# A nanobody against the strands of an IPExxxVDY family protein

The site on this IPExxxVDY family protein from Hymenobacter poses a problem of mixed chemistry. Its strands set acids and histidines beside aliphatic and aromatic side chains, so a binder has to cover greasy surface without stranding polar groups away from water.

Target sequence: MTNSIITFSAAYDDGLGIFDVTIRHRAIEAHMHFYGEPDAWNQFGKQLLSFPRSAVDCVTFEAGSNAQDQDFLILQAYCYNAGGHSALKVVVADNHNDPSRYRLEFSIPAEPASLNKLGRLLSGWQIENNSEIVWEAQVS

Starting nanobody: QVQLVESGGGLVRTGGSLRLSCAASGSTSRIAITKWYRQAPGLQREWIATILSNGRTTYASSVEGRFTGSRENEETVYLYLNNLEPEDTAVYYCEVILFREEGRYWGQGTQVTVSS

In silico complex, binder last:
């Protein structure tokens, strides 16, 4: 069984970031993109550095919109039991009308240290200098 | 109004090569990201390559080492298909994300058929 992988890619032009996210988990492969400020991922990364602050902590990134035909992404680090075991929740949706609509929702188990590593990768990411970050989830 | 045209598909024998092209027209903006997909009859669409405006490329494991993407200019991207196998038979699509014209832009696809 291979570990789950998220690839974060970015294109940069004069203060604008165009971001691509590819998520591979078990038999699932999801793709979405969004436009944003160059530091969109840096801010989420900073929040992950100290995750979890408690067994009820969660850190959420949201991109896109629930509007018609817009890509939508949630990434949420959370603890799923009182022992502080953690995961990254993933929601990806395209917001098309039925029957073309899809929505994926699942969690990637990942220990706190693995999520803190994602935080370090994203918080230090300067998209004008490096167009790609790869994170491989670790459970132990 | 932005229009995408894929081209370069055709019939080739196993081991053959093709060059697919994805060209954007009607755009006042440059291509930021190109993604290539393929879909065989009765199967789900499969992502195969991503090409960024700076030339960096990423591939699905099923095609890595055989397919090469490249940016020709700000409006055109190529996908080189080498060492083709019958399992590569599919309609190939490009999706283009532009820097300044938000939206999802797709072509109508180009057929690639690999015979034994």
């Amino acid at each position: 069984m291979t570990n789950s992988i998220i690839t974060f890619s970015a294109a940069y032009d004069d203060g604008l970031g165009i971001f691509d996210v590819t998520i591979r988990h078990r038999a699932i492969e999801a793709h979405m993109h969004f436009y944003g400020e160059p530091d969109a991922w840096n801010q989420f990364g900073k929040q992950l550095l100290s995750f979890p602050r408690s067994a009820v902590d969660c850190v959420t990134f949201e991109a896109g919109s629930n509007a018609q035909d817009q890509d939508f992404l949630i990434l949420q680090a959370y603890c799923y039991n009182a022992g502080g075991h953690s995961a990254l929740k993933v929601v990806v949706a395209d917001n098309h009308n039925d029957p073309s609509r899809y929505r994926l929702e699942f969690s990637i188990p990942a220990e706190p240290a693995s999520l803190n590593k994602l935080g370090r990768l994203l918080s230090g990411w300067q998209i004008e200098n490096n167009s790609e970050i790869v994170w491989e989830a670790q459970v132990s | 109004q932005v229009q995408l045209v894929e081209s370069g598909g055709g019939l080739v024998r196993t081991g053959g090569s093709l060059r697919l092209s994805c060209a954007a027209s009607g755009s006042t903006s440059r291509i930021a990201i190109t993604k290539w997909y393929r879909q065989a009859p009765g199967l789900q669409r499969e992502w195969i390559a991503t090409i960024l405006s700076n030339g960096r490329t990423t591939y699905a494991s099923s095609v890595e080492g055989r397919f090469t993407g490249s940016r020709e200019n700000e409006e055109t991207v190529y996908l080189y298909l080498n060492n083709l196998e019958p399992e590569d038979t599919a309609v190939y699509y490009c999706e283009v994300i532009l820097f300044r014209e938000e939206g999802r832009y797709w072509g109508q696809g180009t057929q690639v058929t690999v015979s034994s």

Nanobody residues are numbered sequentially, not by an antibody scheme. Every structure here, and every gain, loss or tie, is a computational estimate rather than a measurement.

## The CDR loops across the strands

Round 1 changes the binder's Arg56 to Gln, Thr58 to Ile and Glu102 to Leu. With these edits, the binder is predicted to hold the target less firmly than the starting design, which remains the running best. In CDR2, Arg56 originally lies against target Glu132 and Thr58 hydrogen-bonds to it, while Glu102 in CDR3 rests on target Tyr35. The variant has no reliable modelled placement, so it is only an inference that removing polar partners from Glu132 hurts.

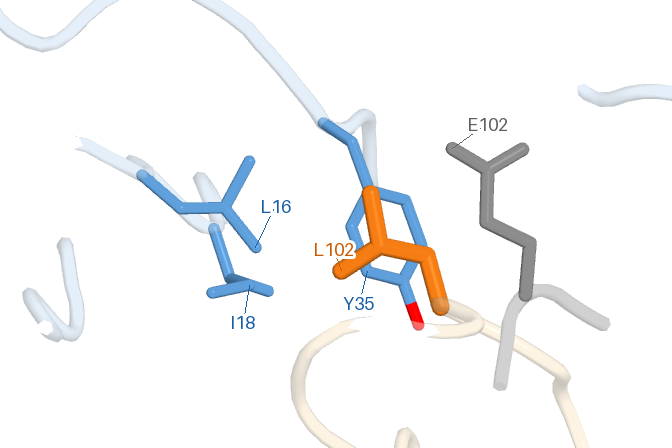
Glu102 to Leu, overlaid on the earlier pose near target Leu16, Ile18 and Tyr35, with the old side chain gray, the new one orange and target residues blue. Each close-up shows one of several predicted models, with close polar atoms joined by dashes; the description keeps to bonds found in a majority of the models.

Round 2 changes Ile33 to Phe in CDR1, and Phe99 to Ile and Glu102 to Arg in CDR3. In this variant, the predicted bond with the target is stronger than in the running best. Where Ile33 meets only target Ile18, the broader Phe33 also covers Ala10, Phe19 and Asp20. Ile99 retains the contacts with target Ala11, Tyr12, Asp13 and Ile18, and Arg102 stays on Tyr35. The binder's Lys35 and Trp47 gain hydrogen bonds to target His33 and His31, respectively, although Arg100 leaves target Leu16. Wider coverage by the ring is a plausible cause, but no edit is tested alone. All three carry forward.

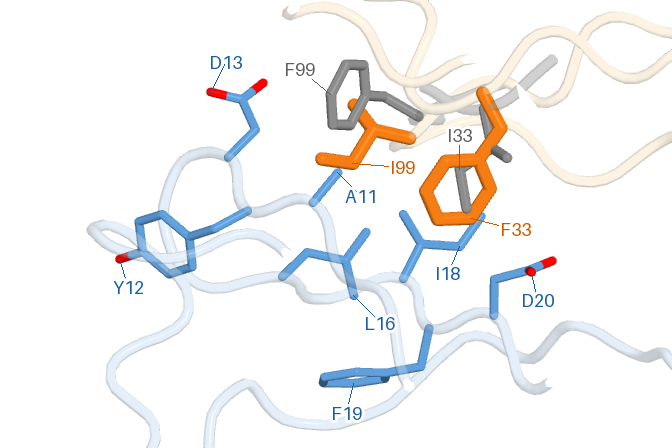
Phe99 to Ile and Ile33 to Phe, with target Ala11, Tyr12, Asp13, Ile18, Phe19 and Asp20.

Round 3 changes Lys35 to Asn in CDR1, and Leu98 to Ile and Arg104 to Glu in CDR3. With these in place, predicted binding is much weaker than for the running best. Lys35 forms a salt bridge with target Asp20 and hydrogen bonds with His31 and His33, all lost with the short, neutral Asn. Position 98 loses its backbone hydrogen bond to target Tyr35, and Arg100 its salt bridge to target Asp13. New bonds, including one from Glu104 to target His33, apparently cannot compensate.

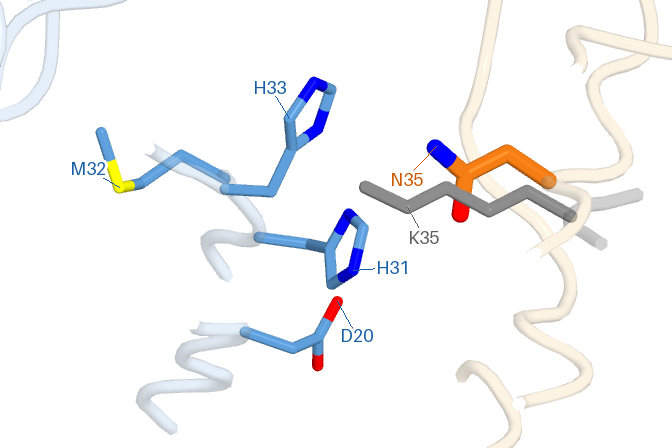
Lys35 to Asn, with target Asp20, His31 and His33.

Round 4 changes Leu52 to Ile in CDR2, and Ile99 to Met and Arg100 to Pro in CDR3. The binder is predicted to hold the target far less firmly. In the running best, Leu52 rests on target Ser9, Ile99 covers the patch around target Ile18, and Arg100 engages both the charge and backbone of target Asp13. Proline offers neither charge nor a hydrogen-bond donor and may distort the loop, but the variant's pose is too uncertain to confirm this.

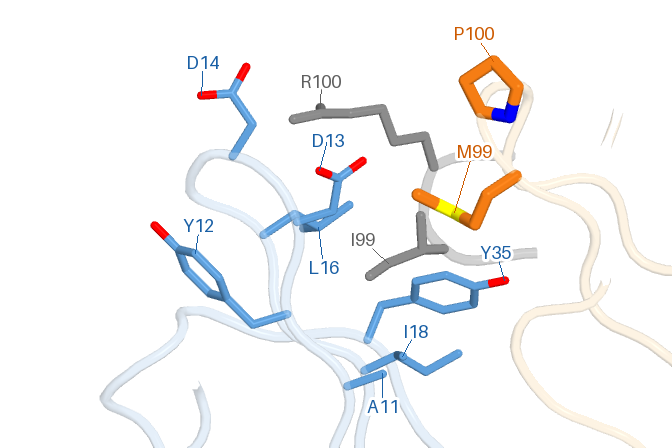
Ile99 to Met and Arg100 to Pro, overlaid on the earlier pose near target Tyr12, Asp13 and Ile18.

Round 5 changes Tyr59 to Leu in CDR2, with Ile99 to Leu and Arg100 to Phe. In this variant, the computed bond is weaker than in the running best. Position 59 keeps its backbone hydrogen bond to target Arg24. Leu99 still meets target Asp13 and Ile18 but loses Ala11 and Tyr12, suggesting that side-chain shape matters here. Phe100 only grazes the target and cannot replace arginine's polar bonds to Asp13.

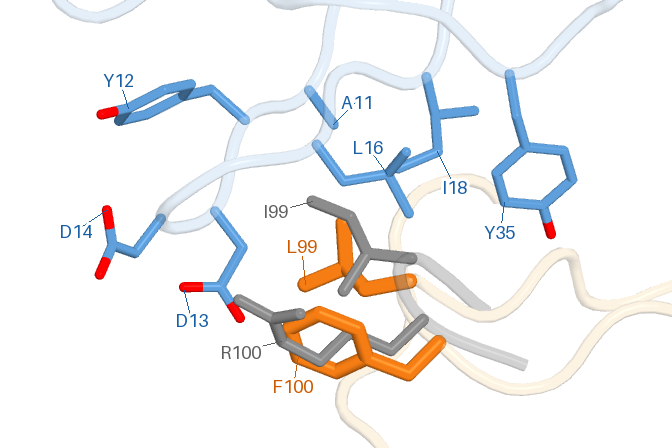
Ile99 to Leu and Arg100 to Phe, with target Ala11, Tyr12, Asp13, Leu16 and Ile18.

## CDR2 and its neighbours

Round 6 changes Arg56 to Asp, with Glu95 to Ser and Arg102 to Val in CDR3. With these in place, modelled binding is much weaker than for the running best. Beforehand, Arg56 forms a salt bridge with target Glu132, Glu95 merely brushes target His33, and Arg102 lies on target Tyr35. No dependable pose emerges, though repulsion between Asp56 and Glu132 is a reasonable suspect.

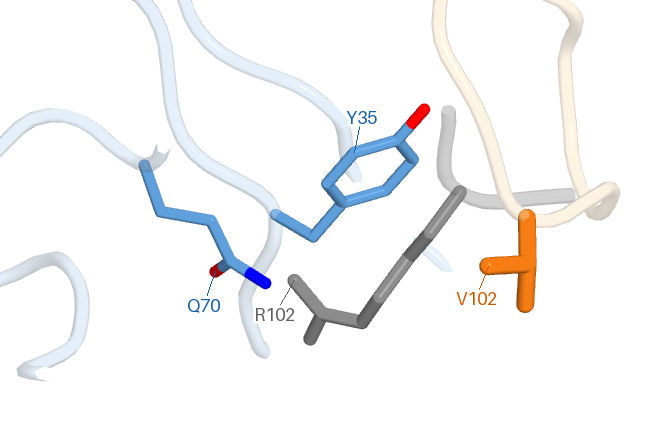
Arg102 to Val, overlaid on the earlier pose near target Tyr35 and Gln70.

Round 7 changes Thr50 to Lys, Leu52 to Ile and Tyr59 to Lys, all in CDR2. The binder is expected to hold the target less firmly. Thr50 makes little contact, whereas Lys50 forms a salt bridge with target Asp20 and a hydrogen bond with Thr22. However, the binder's Lys35 loses its bonds to the target histidines, perhaps because the lysines compete around one acid. Position 52 shifts from target Ser9 to Glu132, and position 59 loses its backbone bond to target Arg24.

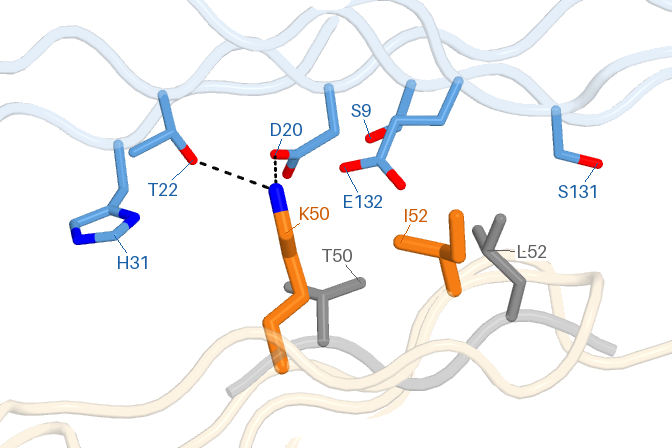
Thr50 to Lys and Leu52 to Ile, with target Ser9, Asp20, Thr22 and Glu132.

Round 8 changes Leu52 to Phe, Asn54 to Ala and Arg100 to Asn. In this variant, the predicted bond is far weaker than in the running best. Alanine lacks the amide suited to Asn54's hydrogen bond with target Ser131, Asn100 has no charge for target Asp13, and Phe52 adds bulk where leucine meets target Ser9. Any of these could matter, since the variant cannot be placed with confidence.

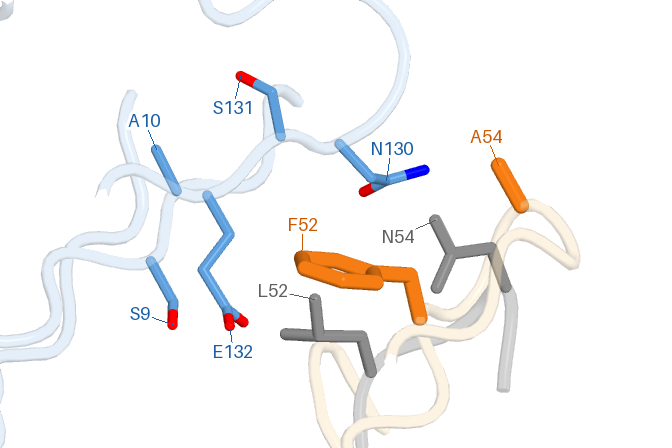
Leu52 to Phe and Asn54 to Ala, with target Ser9, Ala10 and Ser131.

## Around target Ile18 and Asp20

Round 9 changes Leu52 to Met, with Ile97 to Thr and Ile99 to Thr in CDR3. With these in place, computed binding is much weaker than for the running best. Met52 extends from target Ser9 to Ala10 and Ser131. Thr97 gains a hydrogen bond to target His33 but trades Ile18 for Tyr35, while Thr99 bonds to target Asp13 but gives up Ala11 and Tyr12. Arg100 also loses its salt bridge. The new hydrogen bonds probably do not repay the lost nonpolar packing, since a hydroxyl must shed water to make them.

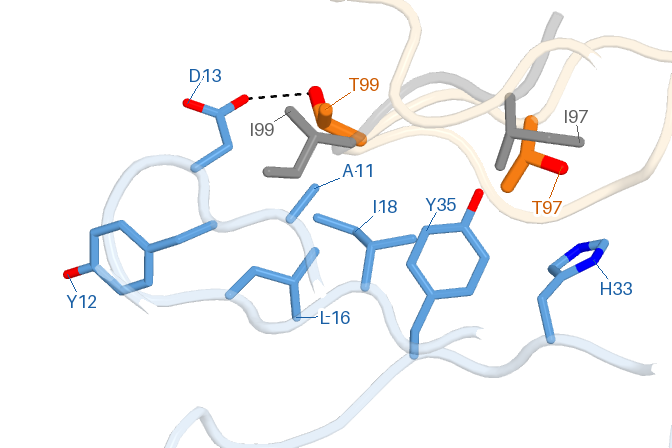
Ile99 to Thr and Ile97 to Thr, with target Asp13, Ile18, His33 and Tyr35.

Round 10 changes Ala32 to Leu and Lys35 to Glu in CDR1, with Asn54 to Tyr. The binder is predicted to hold the target far less firmly. In the running best, Ala32 touches target Ile18, Lys35 pairs with target Asp20, and Asn54 bonds to target Ser131. The variant's contacts are uncertain, but Glu35 would set acid against acid, and the larger residues may crowd their sites.

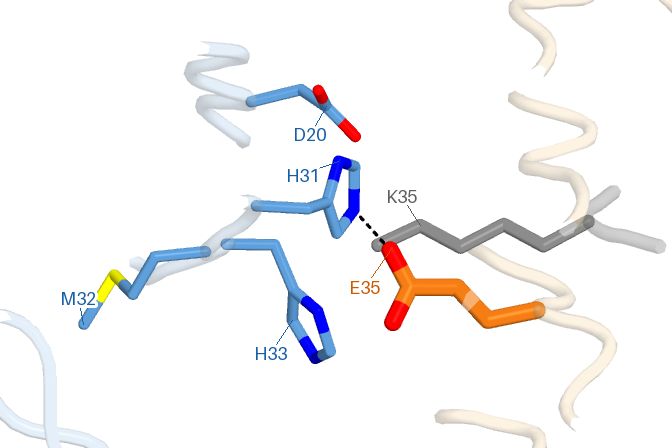
Lys35 to Glu, with target Asp20, His31 and His33.

Round 11 changes Asn54 to Tyr, Tyr59 to His and Arg100 to Phe. In this variant, the modelled bond is much weaker than in the running best. The original residues hydrogen-bond to target Ser131, Arg24 and Asp13, respectively. Disturbing these scattered polar links together may be costly, although there is no trustworthy pose to show which survive.

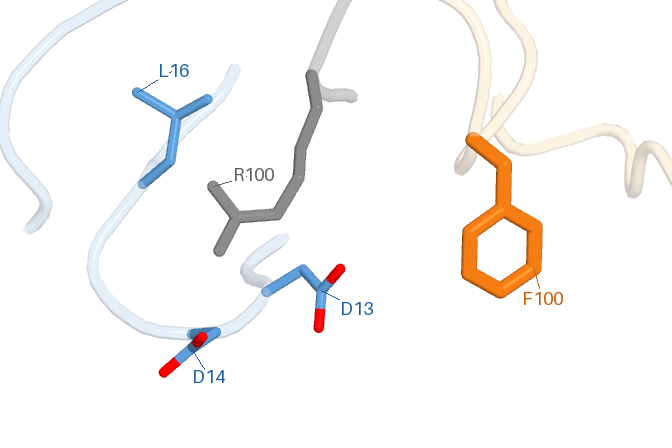
Arg100 to Phe, overlaid on the earlier pose near target Asp13, Asp14 and Leu16.

## Around target His33 and Tyr35

Round 12 changes Arg30 to Gly in CDR1, and Gly103 to Ala and Arg104 to Ser in CDR3. With these in place, predicted binding is much stronger than for the running best. Both arginines only skim the target, and their replacements make no lasting contact. Ala103, unlike the glycine, forms a backbone hydrogen bond with target Tyr35. Elsewhere, Thr50 gains a hydrogen bond to target Asp20, Lys35 settles against target His33 and Arg100 against target Asp13, while Ala32 leaves target Ile18. Alanine may stiffen the loop, and trimming loose arginines may let the binder sit closer, but their shares cannot be separated. All three edits carry forward.

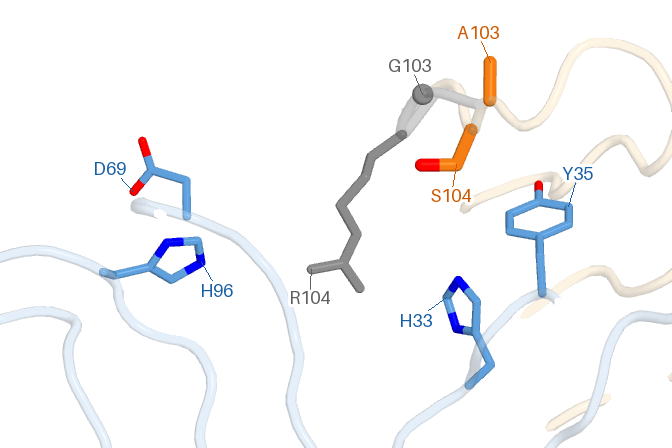
Arg104 to Ser and Gly103 to Ala, with target His33, Tyr35, Asp69 and His96.

Round 13 changes Leu52 to Val, Arg56 to His and Ile97 to Leu. The binder is predicted to hold the target about as firmly as the running best, which stays unchanged. Val52 loses the contact with target Ser9, His56 replaces the salt bridge to target Glu132 with a hydrogen bond, and Leu97 still covers target Ile18 and His33. These edits are either individually mild or offset one another.

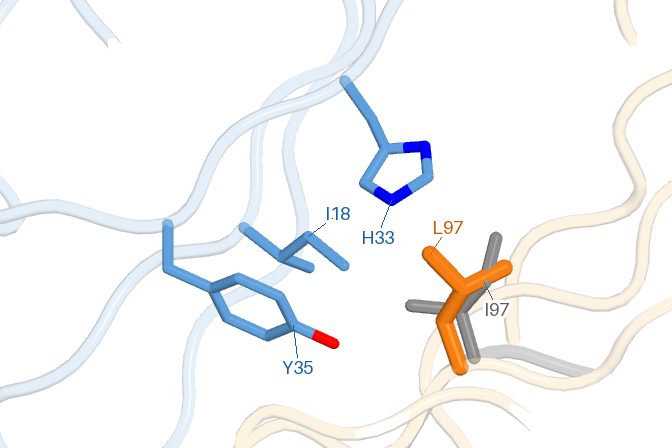
Ile97 to Leu, with target Ile18, His33 and Tyr35.

Round 14 changes the binder's Lys35 to Tyr, Leu98 to Arg and Arg100 to Ser. In this variant, the computed bond is far weaker than in the running best. The new tyrosine hydrogen-bonds to target Asp20 and lies against His31 and His33, but lacks lysine's salt bridge and hydrogen bonds to the histidines. Arg98 loses the backbone bond to target Tyr35, and Ser100 scarcely reaches target Asp13. As in round 3, a neutral residue seems a poor substitute at 35, though both rounds also alter 98.

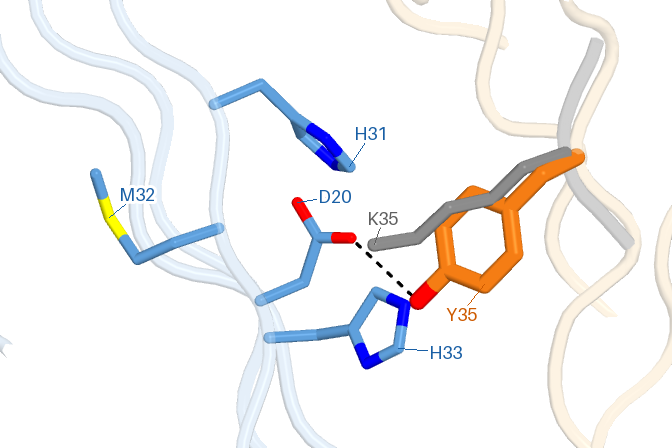
Lys35 to Tyr, with target Asp20, His31 and His33.

## The strands under CDR2 and CDR3

Round 15 changes Thr58 to Lys, Tyr59 to Ile and Ile99 to Met. With these in place, predicted binding is weaker than for the running best. Met99 touches the same target residues as isoleucine, and Ile59 keeps the backbone bond to target Arg24. Lys58 reaches further than threonine, hydrogen-bonding to target Ser9 and Thr22 and pairing with Asp20. Meanwhile, Thr50 loses its bond to that acid and Arg102 leaves target Leu16. The contacts do not clearly explain the loss, but as in round 7, an extra lysine at Asp20 coincides with broken bonds nearby.

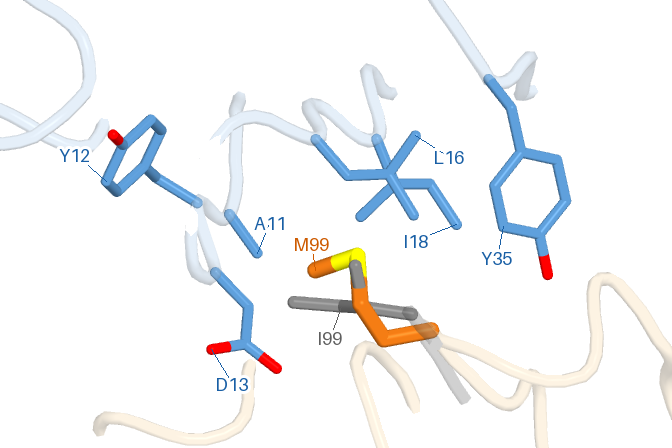
Ile99 to Met, with target Ala11, Tyr12, Asp13, Leu16 and Ile18.

## The whole interface

The best design overall comes from round 12 and is predicted to bind much more strongly than the start. It carries Arg30 to Gly, Ile33 to Phe, Phe99 to Ile, Glu102 to Arg, Gly103 to Ala and Arg104 to Ser.

Final nanobody: QVQLVESGGGLVRTGGSLRLSCAASGSTSGIAFTKWYRQAPGLQREWIATILSNGRTTYASSVEGRFTGSRENEETVYLYLNNLEPEDTAVYYCEVILIRERASYWGQGTQVTVSS

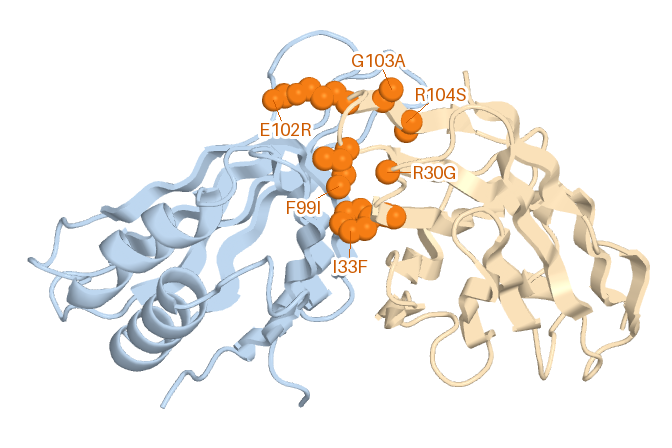
The final complex, with the target pale blue, the binder pale orange and side chains that differ from the start as orange spheres.

The predictions favor a polar centre bordered by nonpolar packing, although grouped edits make each preference an inference. At the centre, the binder's long, positive Lys35 links target Asp20, His31 and His33, supported by a small hydroxyl at 50 and the framework's Trp47. Around target Ile18, they favor an aromatic ring at 33, Ile or Leu at 97, and Ile at 99.

At the edges, the favored design offers Arg100 to target Asp13, Arg102 to Leu16 and Tyr35, Asn54 to Ser131, and a hydrogen-bond donor at 56 to Glu132. Backbone bonds tie binder positions 98 and 103 to target Tyr35, and 59 to target Arg24, while small residues suffice at 30 and 104.

The predictions disfavor designs that replace Lys35 or Arg100, face target Asp20 or Glu132 with another acid, bring an extra lysine to Asp20, or make positions 97 and 99 polar.